# Mutating an antibody Fv against a NifU homolog

The starting design was an antibody Fv set against an alphaproteobacterial NifU homolog, a protein involved in Fe-S cluster formation. All structures and binding effects described here came from computation, not experiment.

Target: MTELYNTDILRWTTRIPHTERLQVADATVTKTSRICGSRISADARVQNGVITEFGQEVKACALGQATAAIVGQHVIGLSEDELTDIAARFRHMVKTGEADFPAKWADLALLAPVWEHPGRHGSVMLPFEVLEGLFAEIDTHR

Starting design: VH: QVQLQESGPGLVKPSQTLSLTCSFSGFSLSNPQYGVGWIRQPSGKGLEWLAHIDSDNDKKYNPSLKSRLTISKDTSKNQVSLKITSVTAADTAVYFCARRVWLIETFVDWGQGTLVTVSS VL: DIQMTQSTSSLSASVGDRVTITCRASQDIGYDLSWYQQKPGKAVKLLIYYASILHSGVPSRFSGSGSGTDYTLTISSLQQEDFATYFCLQFHDNPLTFGQGTKLEIK

Structure prediction before any mutation:
Amino acid sequence: MTELYNTDILRWTTRIPHTERLQVADATVTKTSRICGSRISADARVQNGVITEFGQEVKACALGQATAAIVGQHVIGLSEDELTDIAARFRHMVKTGEADFPAKWADLALLAPVWEHPGRHGSVMLPFEVLEGLFAEIDTHR
Amino acid sequence: QVQLQESGPGLVKPSQTLSLTCSFSGFSLSNPQYGVGWIRQPSGKGLEWLAHIDSDNDKKYNPSLKSRLTISKDTSKNQVSLKITSVTAADTAVYFCARRVWLIETFVDWGQGTLVTVSS
Amino acid sequence: DIQMTQSTSSLSASVGDRVTITCRASQDIGYDLSWYQQKPGKAVKLLIYYASILHSGVPSRFSGSGSGTDYTLTISSLQQEDFATYFCLQFHDNPLTFGQGTKLEIK
């Protein structure tokens, strides 16, 4: 096991939630990483400013799958304001290696080693980009 | 469990198109985690990656073959095909197909290979 | 294109020996390397992925190490069935490229 591909990361890859797509959704987005070809498609329903239903299809490496699993644990009940805060903290960690997350999101710190691997940055960001895209689509249809 | 098998013509004349089929079982290309790739090996030489195709129809080709390659899939039949146009003696090799698994980003399960000889 | 160099094309060894096979990348590929075993007439077998992670069903006498540009495959106590050709593959960038192989032969 390496620092980057450790037991905890690999265990998370088996726990991606919400893998059944929604038949009825308020928004659907697909995001890709052009460099590596990773792709996430997701559906959401939003009520009172929070996600109430979620579905996704994940094509990613081990790091992208682990990120999608960790983020997916908290997607139900997620507001755009909370997403904006956590995504900014995650982007900072990807750039610097410095992890600073609330207790609810503490497992994202497992991805800190990725800061030394620029080729993997696109894949680990996709779960956040998908959620940002879902809220953006919903906002334009208000 | 996972099995892949290559089929091809055995013998092809120069300038013709080589067509190969990979038939597989134990997985489906409806699953976004999987793809299928083609690798060849000329006699006594190393392995050369040719192409791969993912479940979402994303295709990658070795640029050294100058667009002579076409890869395609039929998800319902569990088949992936490769065509190589304008073949020469340099295309004589054992041709393998292999399942690519996105989780580990490499070829996990390989077929046993099929020999293709390009000869007049 | 990323070139993968296996500087030793052939190695002679005896059963019970510790064997090390090396692979060098022309640029930093991080952990984006796998090792394969090939025997005549048989399907190619994955041994190691992400430079050091042992594939399911592969004997524990196989191990991989390295990052960046220099990688090694080690067989801690060579068995009769380990005489084969060993290839590295980089999956850091397309085109995917293999090392030219190291043939392990009986001494």
């Amino acid at each position: 096991m390496t620092e980057l591909y450790n037991t905890d990361i690999l265990r998370w890859t088996t726990r991606i939630p919400h893998t059944e797509r929604l038949q009825v959704a308020d928004a659907t987005v697909t995001k890709t990483s052009r460099i590596c070809g990773s792709r996430i498609s997701a559906d959401a329903r939003v009520q009172n400013g929070v996600i109430t239903e979620f579905g996704q299809e994940v094509k990613a490496c081990a790091l992208g799958q682990a990120t999608a699993a960790i983020v997916g644990q908290h997607v139900i009940g997620l507001s755009e304001d909370e997403l904006t805060d956590i995504a900014a903290r995650f982007r900072h960690m990807v750039k610097t290696g410095e992890a600073d997350f609330p207790a609810k999101w503490a497992d994202l710190a497992l991805l800190a080693p990725v800061w030394e691997h620029p080729g993997r940055h696109g894949s680990v960001m996709l779960p956040f980009e998908v959620l940002e895209g879902l809220f953006a689509e919903i906002d334009t249809h208000r | 469990q996972v099995q892949l098998q290559e089929s091809g013509p055995g013998l092809v004349k120069p300038s013709q198109t080589l067509s190969l089929t990979c038939s597989f079982s134990g997985f489906s290309l409806s699953n976004p985690q999987y793809g299928v790739g083609w690798i060849r090996q000329p006699s006594g030489k190393g392995l050369e990656w040719l192409a791969h195709i993912d479940s979402d129809n994303d295709k990658k080709y070795n640029p050294s073959l100058k667009s002579r390659l076409t890869i395609s899939k039929d998800t319902s039949k569990n088949q992936v095909s490769l065509k190589i146009t304008s073949v020469t003696a340099a295309d004589t090799a054992v041709y393998f197909c292999a399942r690519r698994v996105w989780l580990i980003e490499t070829f996990v399960d390989w077929g046993q290979g099929t020999l293709v000889t390009v000869s007049s | 294109d990323i070139q993968m160099t296996q500087s030793t094309s052939s190695l002679s060894a005896s059963v019970g020996d510790r064997v090390t096979i090396t692979c060098r990348a022309s640029q930093d590929i991080g952990y984006d390397l796998s090792w394969y075993q090939q025997k005549p007439g048989k399907a190619v077998k994955l041994l190691i992925y992400y430079a050091s992670i042992l594939h399911s069903g592969v004997p524990s006498r196989f191990s991989g190490s390295g990052s960046g540009t220099d990688y090694t495959l080690t067989i801690s106590s060579l068995q009769q069935e380990d005489f084969a050709t060993y290839f590295c593959l980089q999956f850091h960038d397309n085109p995917l490229t293999f090392g030219q192989g190291t043939k392990l032969e009986i001494k």

Residues are numbered sequentially along each chain. Heavy-chain Asp54, Asp56 and Asp58 formed salt bridges with target Lys59, while heavy-chain Trp102 and Leu103 lay against the surface around target Ala60 and Ala62. Light-chain Tyr31, Tyr50 and Ile53 covered the target's N-terminus. Heavy-chain Glu105 and light-chain Asp32 paired with target Arg120.

Each design was compared with the template, the best design up to that point.

## Heavy-chain L103M + E105W, light-chain D32V + Y50F

With these mutations in place, predicted binding fell sharply, and no reliable pose emerged. Both acids facing target Arg120 had become hydrophobic, plausibly leaving its charge uncompensated. The packing of heavy-chain Leu103 and light-chain Tyr50 on target Ala62 was also at stake. The template stood.

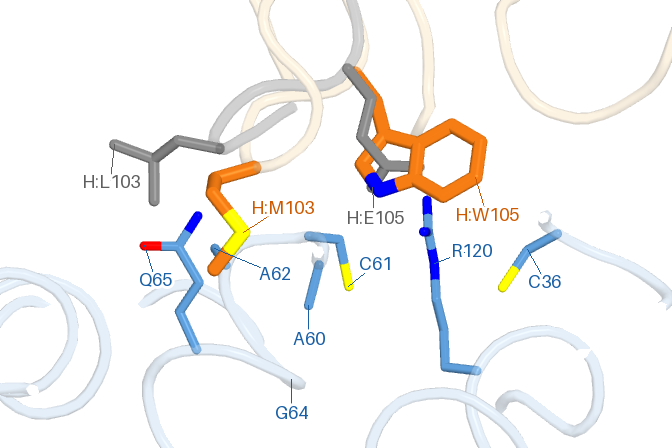
Heavy-chain L103M + E105W overlaid on the template's pose near target Cys61, Ala62 and Arg120, with old side chains gray, new ones orange and target residues blue. Only one of the repeated predictions is pictured each time, with dashes for its possible hydrogen bonds; some don't hold up in repeat predictions, and the text doesn't count them.

## Heavy-chain K60R, light-chain L96R

Predicted affinity for this variant went up, making it the template. In CDR-H2, Lys60 had lacked a steady contact, whereas arginine, with its longer reach and multiple donors, hydrogen-bonded to the backbone of target Arg34 and Ile35. Light-chain position 96 stayed out of steady contact, so K60R was the likelier contributor, although it was not isolated.

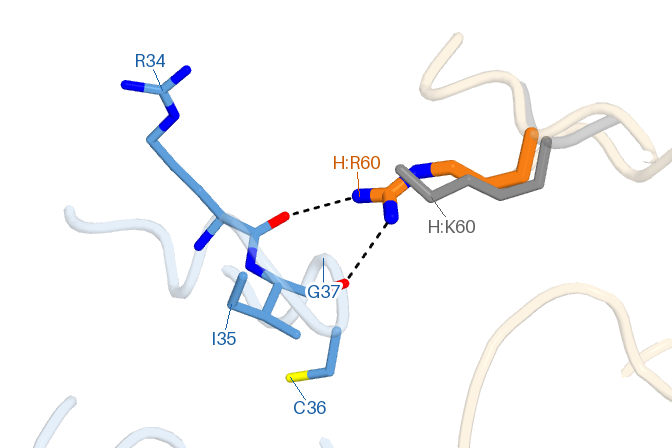
Heavy-chain K60R beside target Arg34 and Ile35.

## Heavy-chain Q33N + R60K

The computed verdict on this pair was a loss, and it was discarded. Heavy-chain Lys60 gave up arginine's backbone hydrogen bonds. In CDR-H1, the shorter Asn33 kept glutamine's hydrogen bond to target Gln65 but lost the one to the backbone of target Val58.

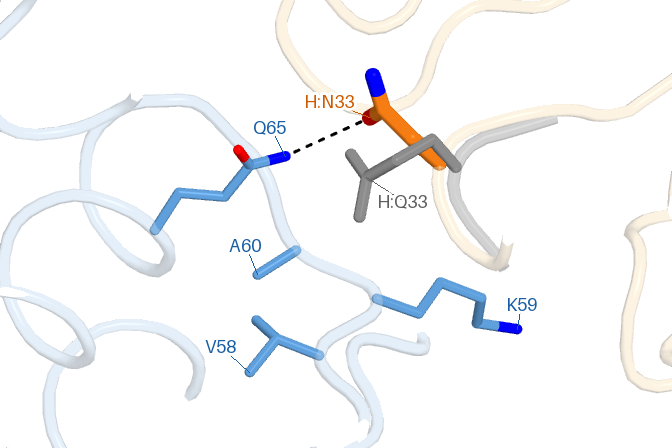
Heavy-chain Q33N near target Val58 and Gln65.

## Heavy-chain Q33N + E105N, light-chain F91L + N94Y

In modelled binding, this variant was improved, and it became the template. Heavy-chain Asn33 again bonded only to target Gln65, while heavy-chain Asn105 gave up glutamate's packing on target Cys61 and salt bridge to Arg120. Light-chain Leu91 grazed target Arg120, as phenylalanine had, and light-chain Tyr94 newly brushed target Ile35 and Cys36. These contacts did not explain the gain.

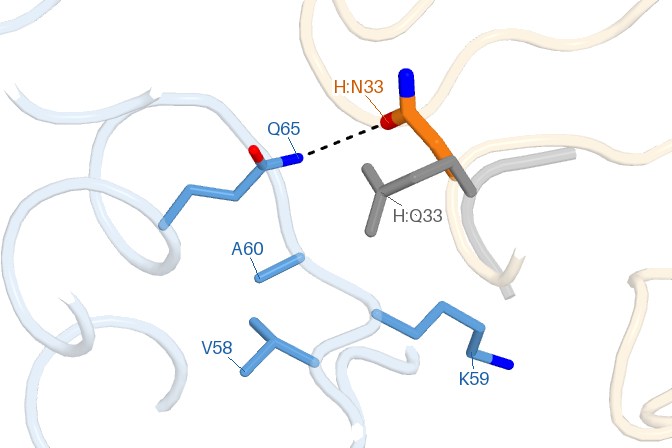
Heavy-chain Q33N with target Val58, Lys59 and Gln65.

## Heavy-chain R60K + L103N, light-chain Y31R + D93E

With these changes, expected binding dropped steeply and the pose became uncertain, so none was kept. Heavy-chain Leu103 had packed on target Thr13 and Ala62, and light-chain Tyr31 on target Thr2, Leu4, Tyr5 and His117. Polar or charged replacements probably suited these patches poorly. The other two positions had made only glancing contact in this template.

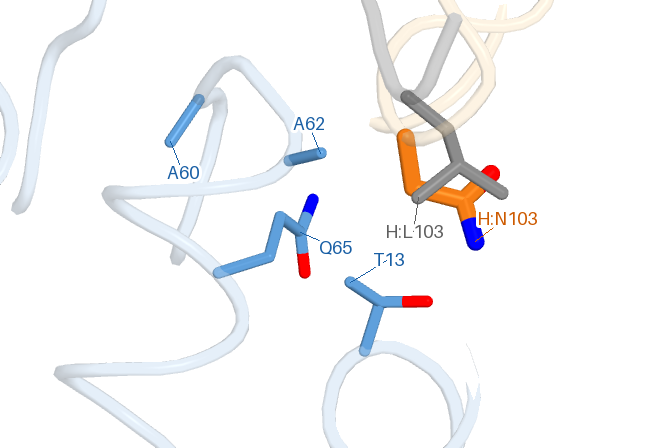
Heavy-chain L103N near target Thr13 and Ala62.

## Heavy-chain D54R + W102I + L103Y, light-chain D32S

Predicted affinity went far down, with no dependable pose, and the template was retained. Heavy-chain D54R put a positive charge where an acid had paired with target Lys59, and light-chain D32S removed the acid facing target Arg120. Both large hydrophobic residues at the CDR-H3 tip changed shape too, so no single cause could be assigned.

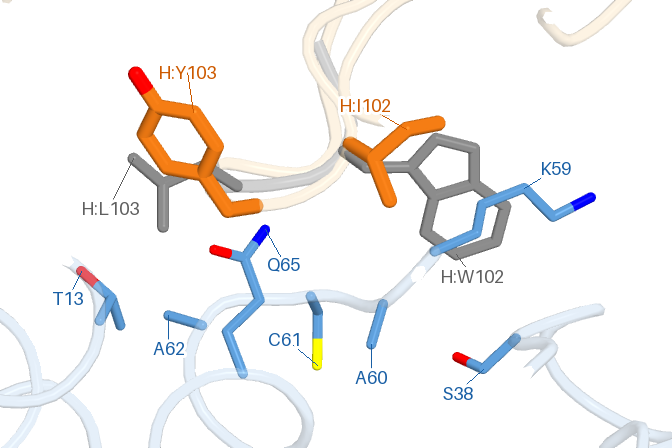
Heavy-chain W102I + L103Y overlaid on the template's pose near target Thr13, Lys59 and Ala62.

## Heavy-chain D56Q + W102N

The computed verdict was a heavy loss, without a credible pose, and the pair was dropped. Heavy-chain Asp56 had been bridging target Arg39 and Lys59, and glutamine lacked the charge to do so. Asparagine was probably too small to replace heavy-chain Trp102, whose flat ring covered target Gly37, Ser38, Lys59 and Ala60.

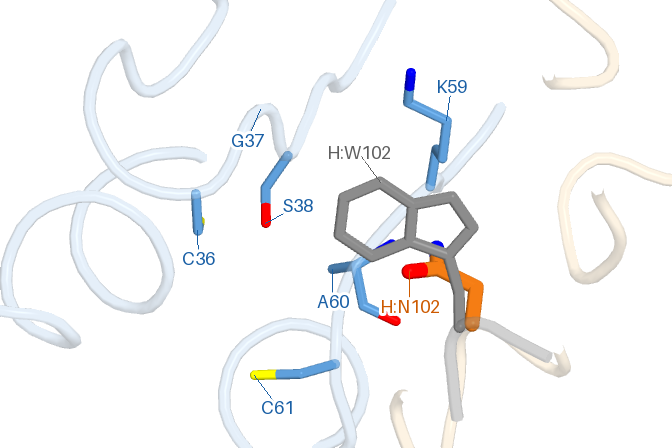
Heavy-chain W102N overlaid on the template's pose near target Gly37, Ser38, Lys59 and Ala60.

## Heavy-chain P32G + D54S + D56P

Predicted binding was severely impaired and no pose was trustworthy, leaving the template unchanged. Two acids facing target Lys59 were gone, as was the packing of heavy-chain Pro32 on target Glu57. Removing one proline and adding another may also have reshaped the loops.

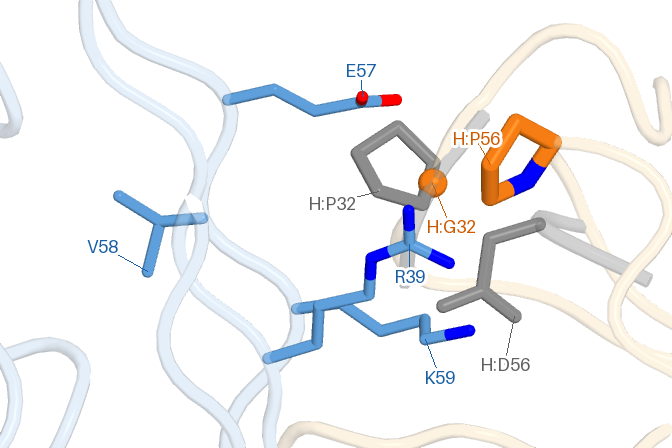
Heavy-chain P32G + D56P near target Arg39, Glu57 and Lys59.

## Heavy-chain W102Y, light-chain Y31L

With this pair in place, modelled binding fell a long way, and both mutations were set aside. Heavy-chain Tyr102 packed only on target Lys59, losing Gly37, Ser38 and Ala60. Light-chain Leu31 kept target Tyr5 and His117 and reached Met1, but lost Thr2 and Leu4. Heavy-chain Asp58 also lost its salt bridge to target Lys59, as the CDR-H2 acids gained contact with Arg39. The smaller side chains apparently covered too little surface.

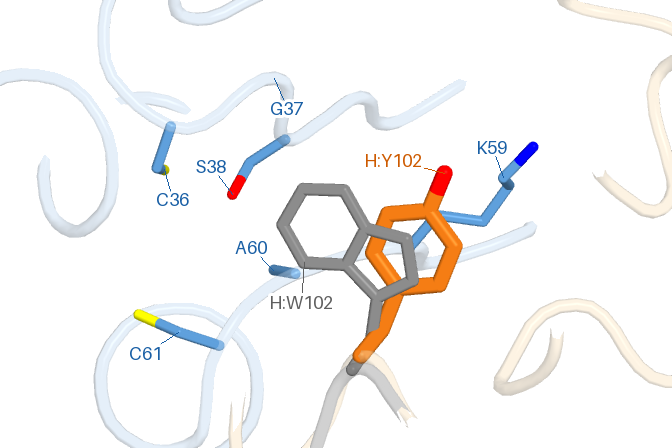
Heavy-chain W102Y near target Gly37, Ser38, Lys59 and Ala60.

## Heavy-chain L103F, light-chain G30S + Y31K

Predicted affinity declined sharply and the pose was unresolved, so the template stayed. Phenylalanine may have fitted poorly between target Thr13 and Ala62, and lysine offered no ring to pack against the target's N-terminus. Light-chain Gly30 had merely skimmed target His117.

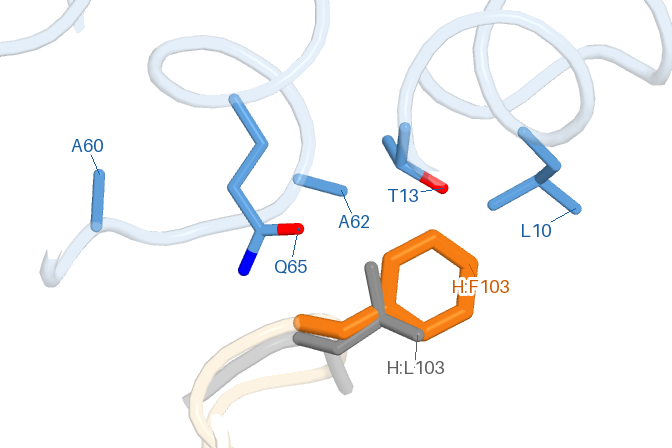
Heavy-chain L103F near target Thr13 and Ala62.

## Heavy-chain N33D + L103Y, light-chain D32E + L91I

The computed verdict was a large loss, with no convincing pose, and nothing was carried forward. Tyrosine may have crowded leucine's site by target Ala62. The subtler changes could also have mattered: heavy-chain N33D removed a hydrogen-bond donor beside target Gln65, and light-chain D32E lengthened the acid paired with target Arg120.

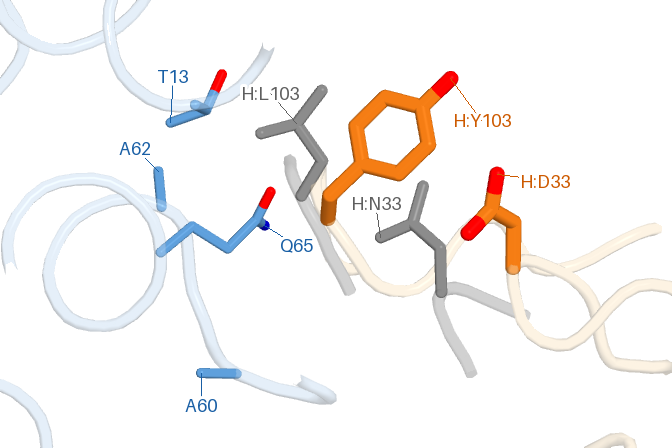
Heavy-chain N33D + L103Y near target Thr13, Ala62 and Gln65.

## Heavy-chain P32V, light-chain S52A + H92Y

In predicted binding, this variant was improved, and it took over as the template. Heavy-chain Val32 retained proline's packing on target Glu57 and added Lys59. Where histidine had only grazed the target, light-chain Tyr92 packed on target Gly119 and hydrogen-bonded to its backbone, which glycine leaves accessible. The backbone of light-chain Leu91 also bonded to target Arg120, while light-chain position 52 remained peripheral. The additions at both edges of the interface plausibly shared the credit.

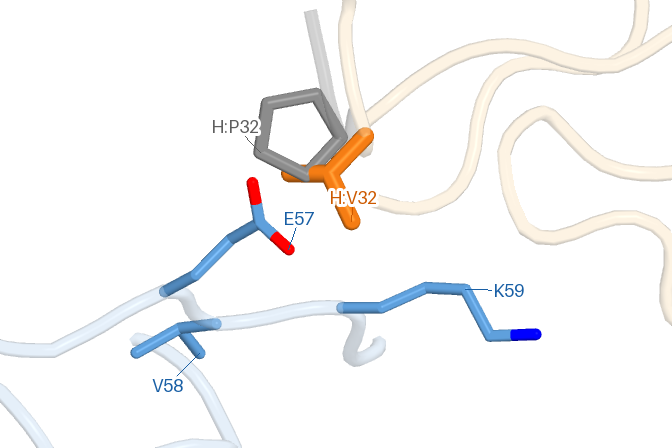
Heavy-chain P32V beside target Glu57 and Lys59.

## Heavy-chain L103I, light-chain D32Y + L91W + Y92E

With these substitutions, predicted binding fell, and the template held. Heavy-chain Ile103 preserved the backbone hydrogen bond with target Ala62 and the packing on Thr13, but packed on Gln65 instead of Ala62. In the light chain, Tyr32 traded a salt bridge to target Arg120 for a hydrogen bond and packing, Glu92 supplied a new bridge, and Trp91 made no steady contact. The reorganization around Arg120 apparently did not repay the losses, including those at target Gly119.

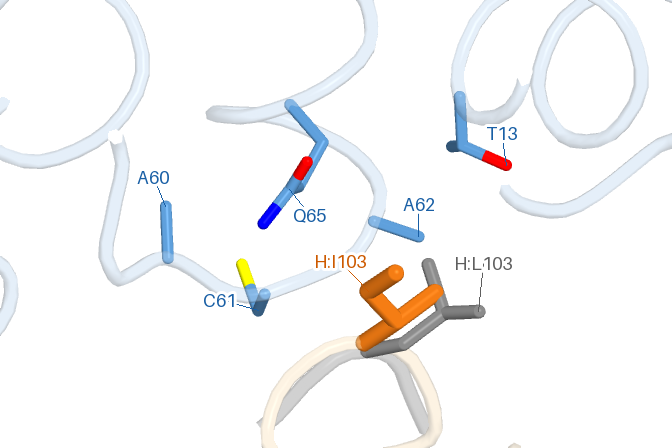
Heavy-chain L103I near target Thr13, Ala62 and Gln65.

## Heavy-chain V32W + N33T + L103S, light-chain Y50V

Predicted affinity went down steeply, no reliable pose was found, and the design was discarded. Tryptophan added bulk beside target Glu57, and threonine may not have reached target Gln65. Serine and valine shrank two side chains that packed on target Ala62, and valine could not reproduce light-chain Tyr50's hydrogen bond to that residue's backbone.

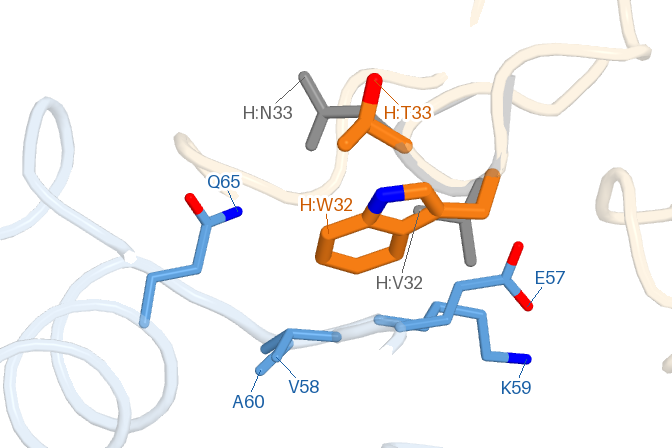
Heavy-chain V32W + N33T overlaid on the template's pose near target Glu57, Lys59 and Gln65.

## The resulting design

The best design combined heavy-chain P32V + Q33N + K60R + E105N with light-chain S52A + F91L + H92Y + N94Y + L96R. Its predicted binding far exceeded that of the start, and its interface was modelled with confidence.

Final design: VH: QVQLQESGPGLVKPSQTLSLTCSFSGFSLSNVNYGVGWIRQPSGKGLEWLAHIDSDNDKRYNPSLKSRLTISKDTSKNQVSLKITSVTAADTAVYFCARRVWLINTFVDWGQGTLVTVSS VL: DIQMTQSTSSLSASVGDRVTITCRASQDIGYDLSWYQQKPGKAVKLLIYYAAILHSGVPSRFSGSGSGTDYTLTISSLQQEDFATYFCLQLYDYPRTFGQGTKLEIK

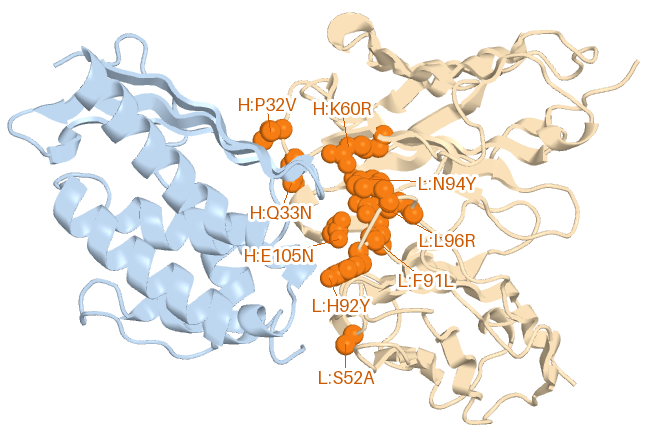
The final complex, with the target pale blue, the binder pale orange and mutated side chains as orange spheres.

## What the target wants from a binder

The predictions favored acids at heavy-chain 54, 56 and 58 around target Lys59 and Arg39, and at light-chain 32 opposite target Arg120. The acid at heavy-chain 105 could be spared. They favored broad, close packing from heavy-chain Trp102 over target Gly37 and Ala60, heavy-chain Leu103 against target Thr13 and Ala62, and light-chain Tyr31 and Tyr50 near the target's N-terminus.

At the edges, they favored heavy-chain Val32 for packing, heavy-chain Asn33 for a hydrogen bond to target Gln65, and heavy-chain Arg60 and light-chain Tyr92 for reaching exposed target backbone.

Designs that removed the CDR-H2 acids, shrank the central aromatics or replaced heavy-chain Leu103 were all predicted to bind less well. Because mutations always came in groups, these preferences remain inferences about individual positions.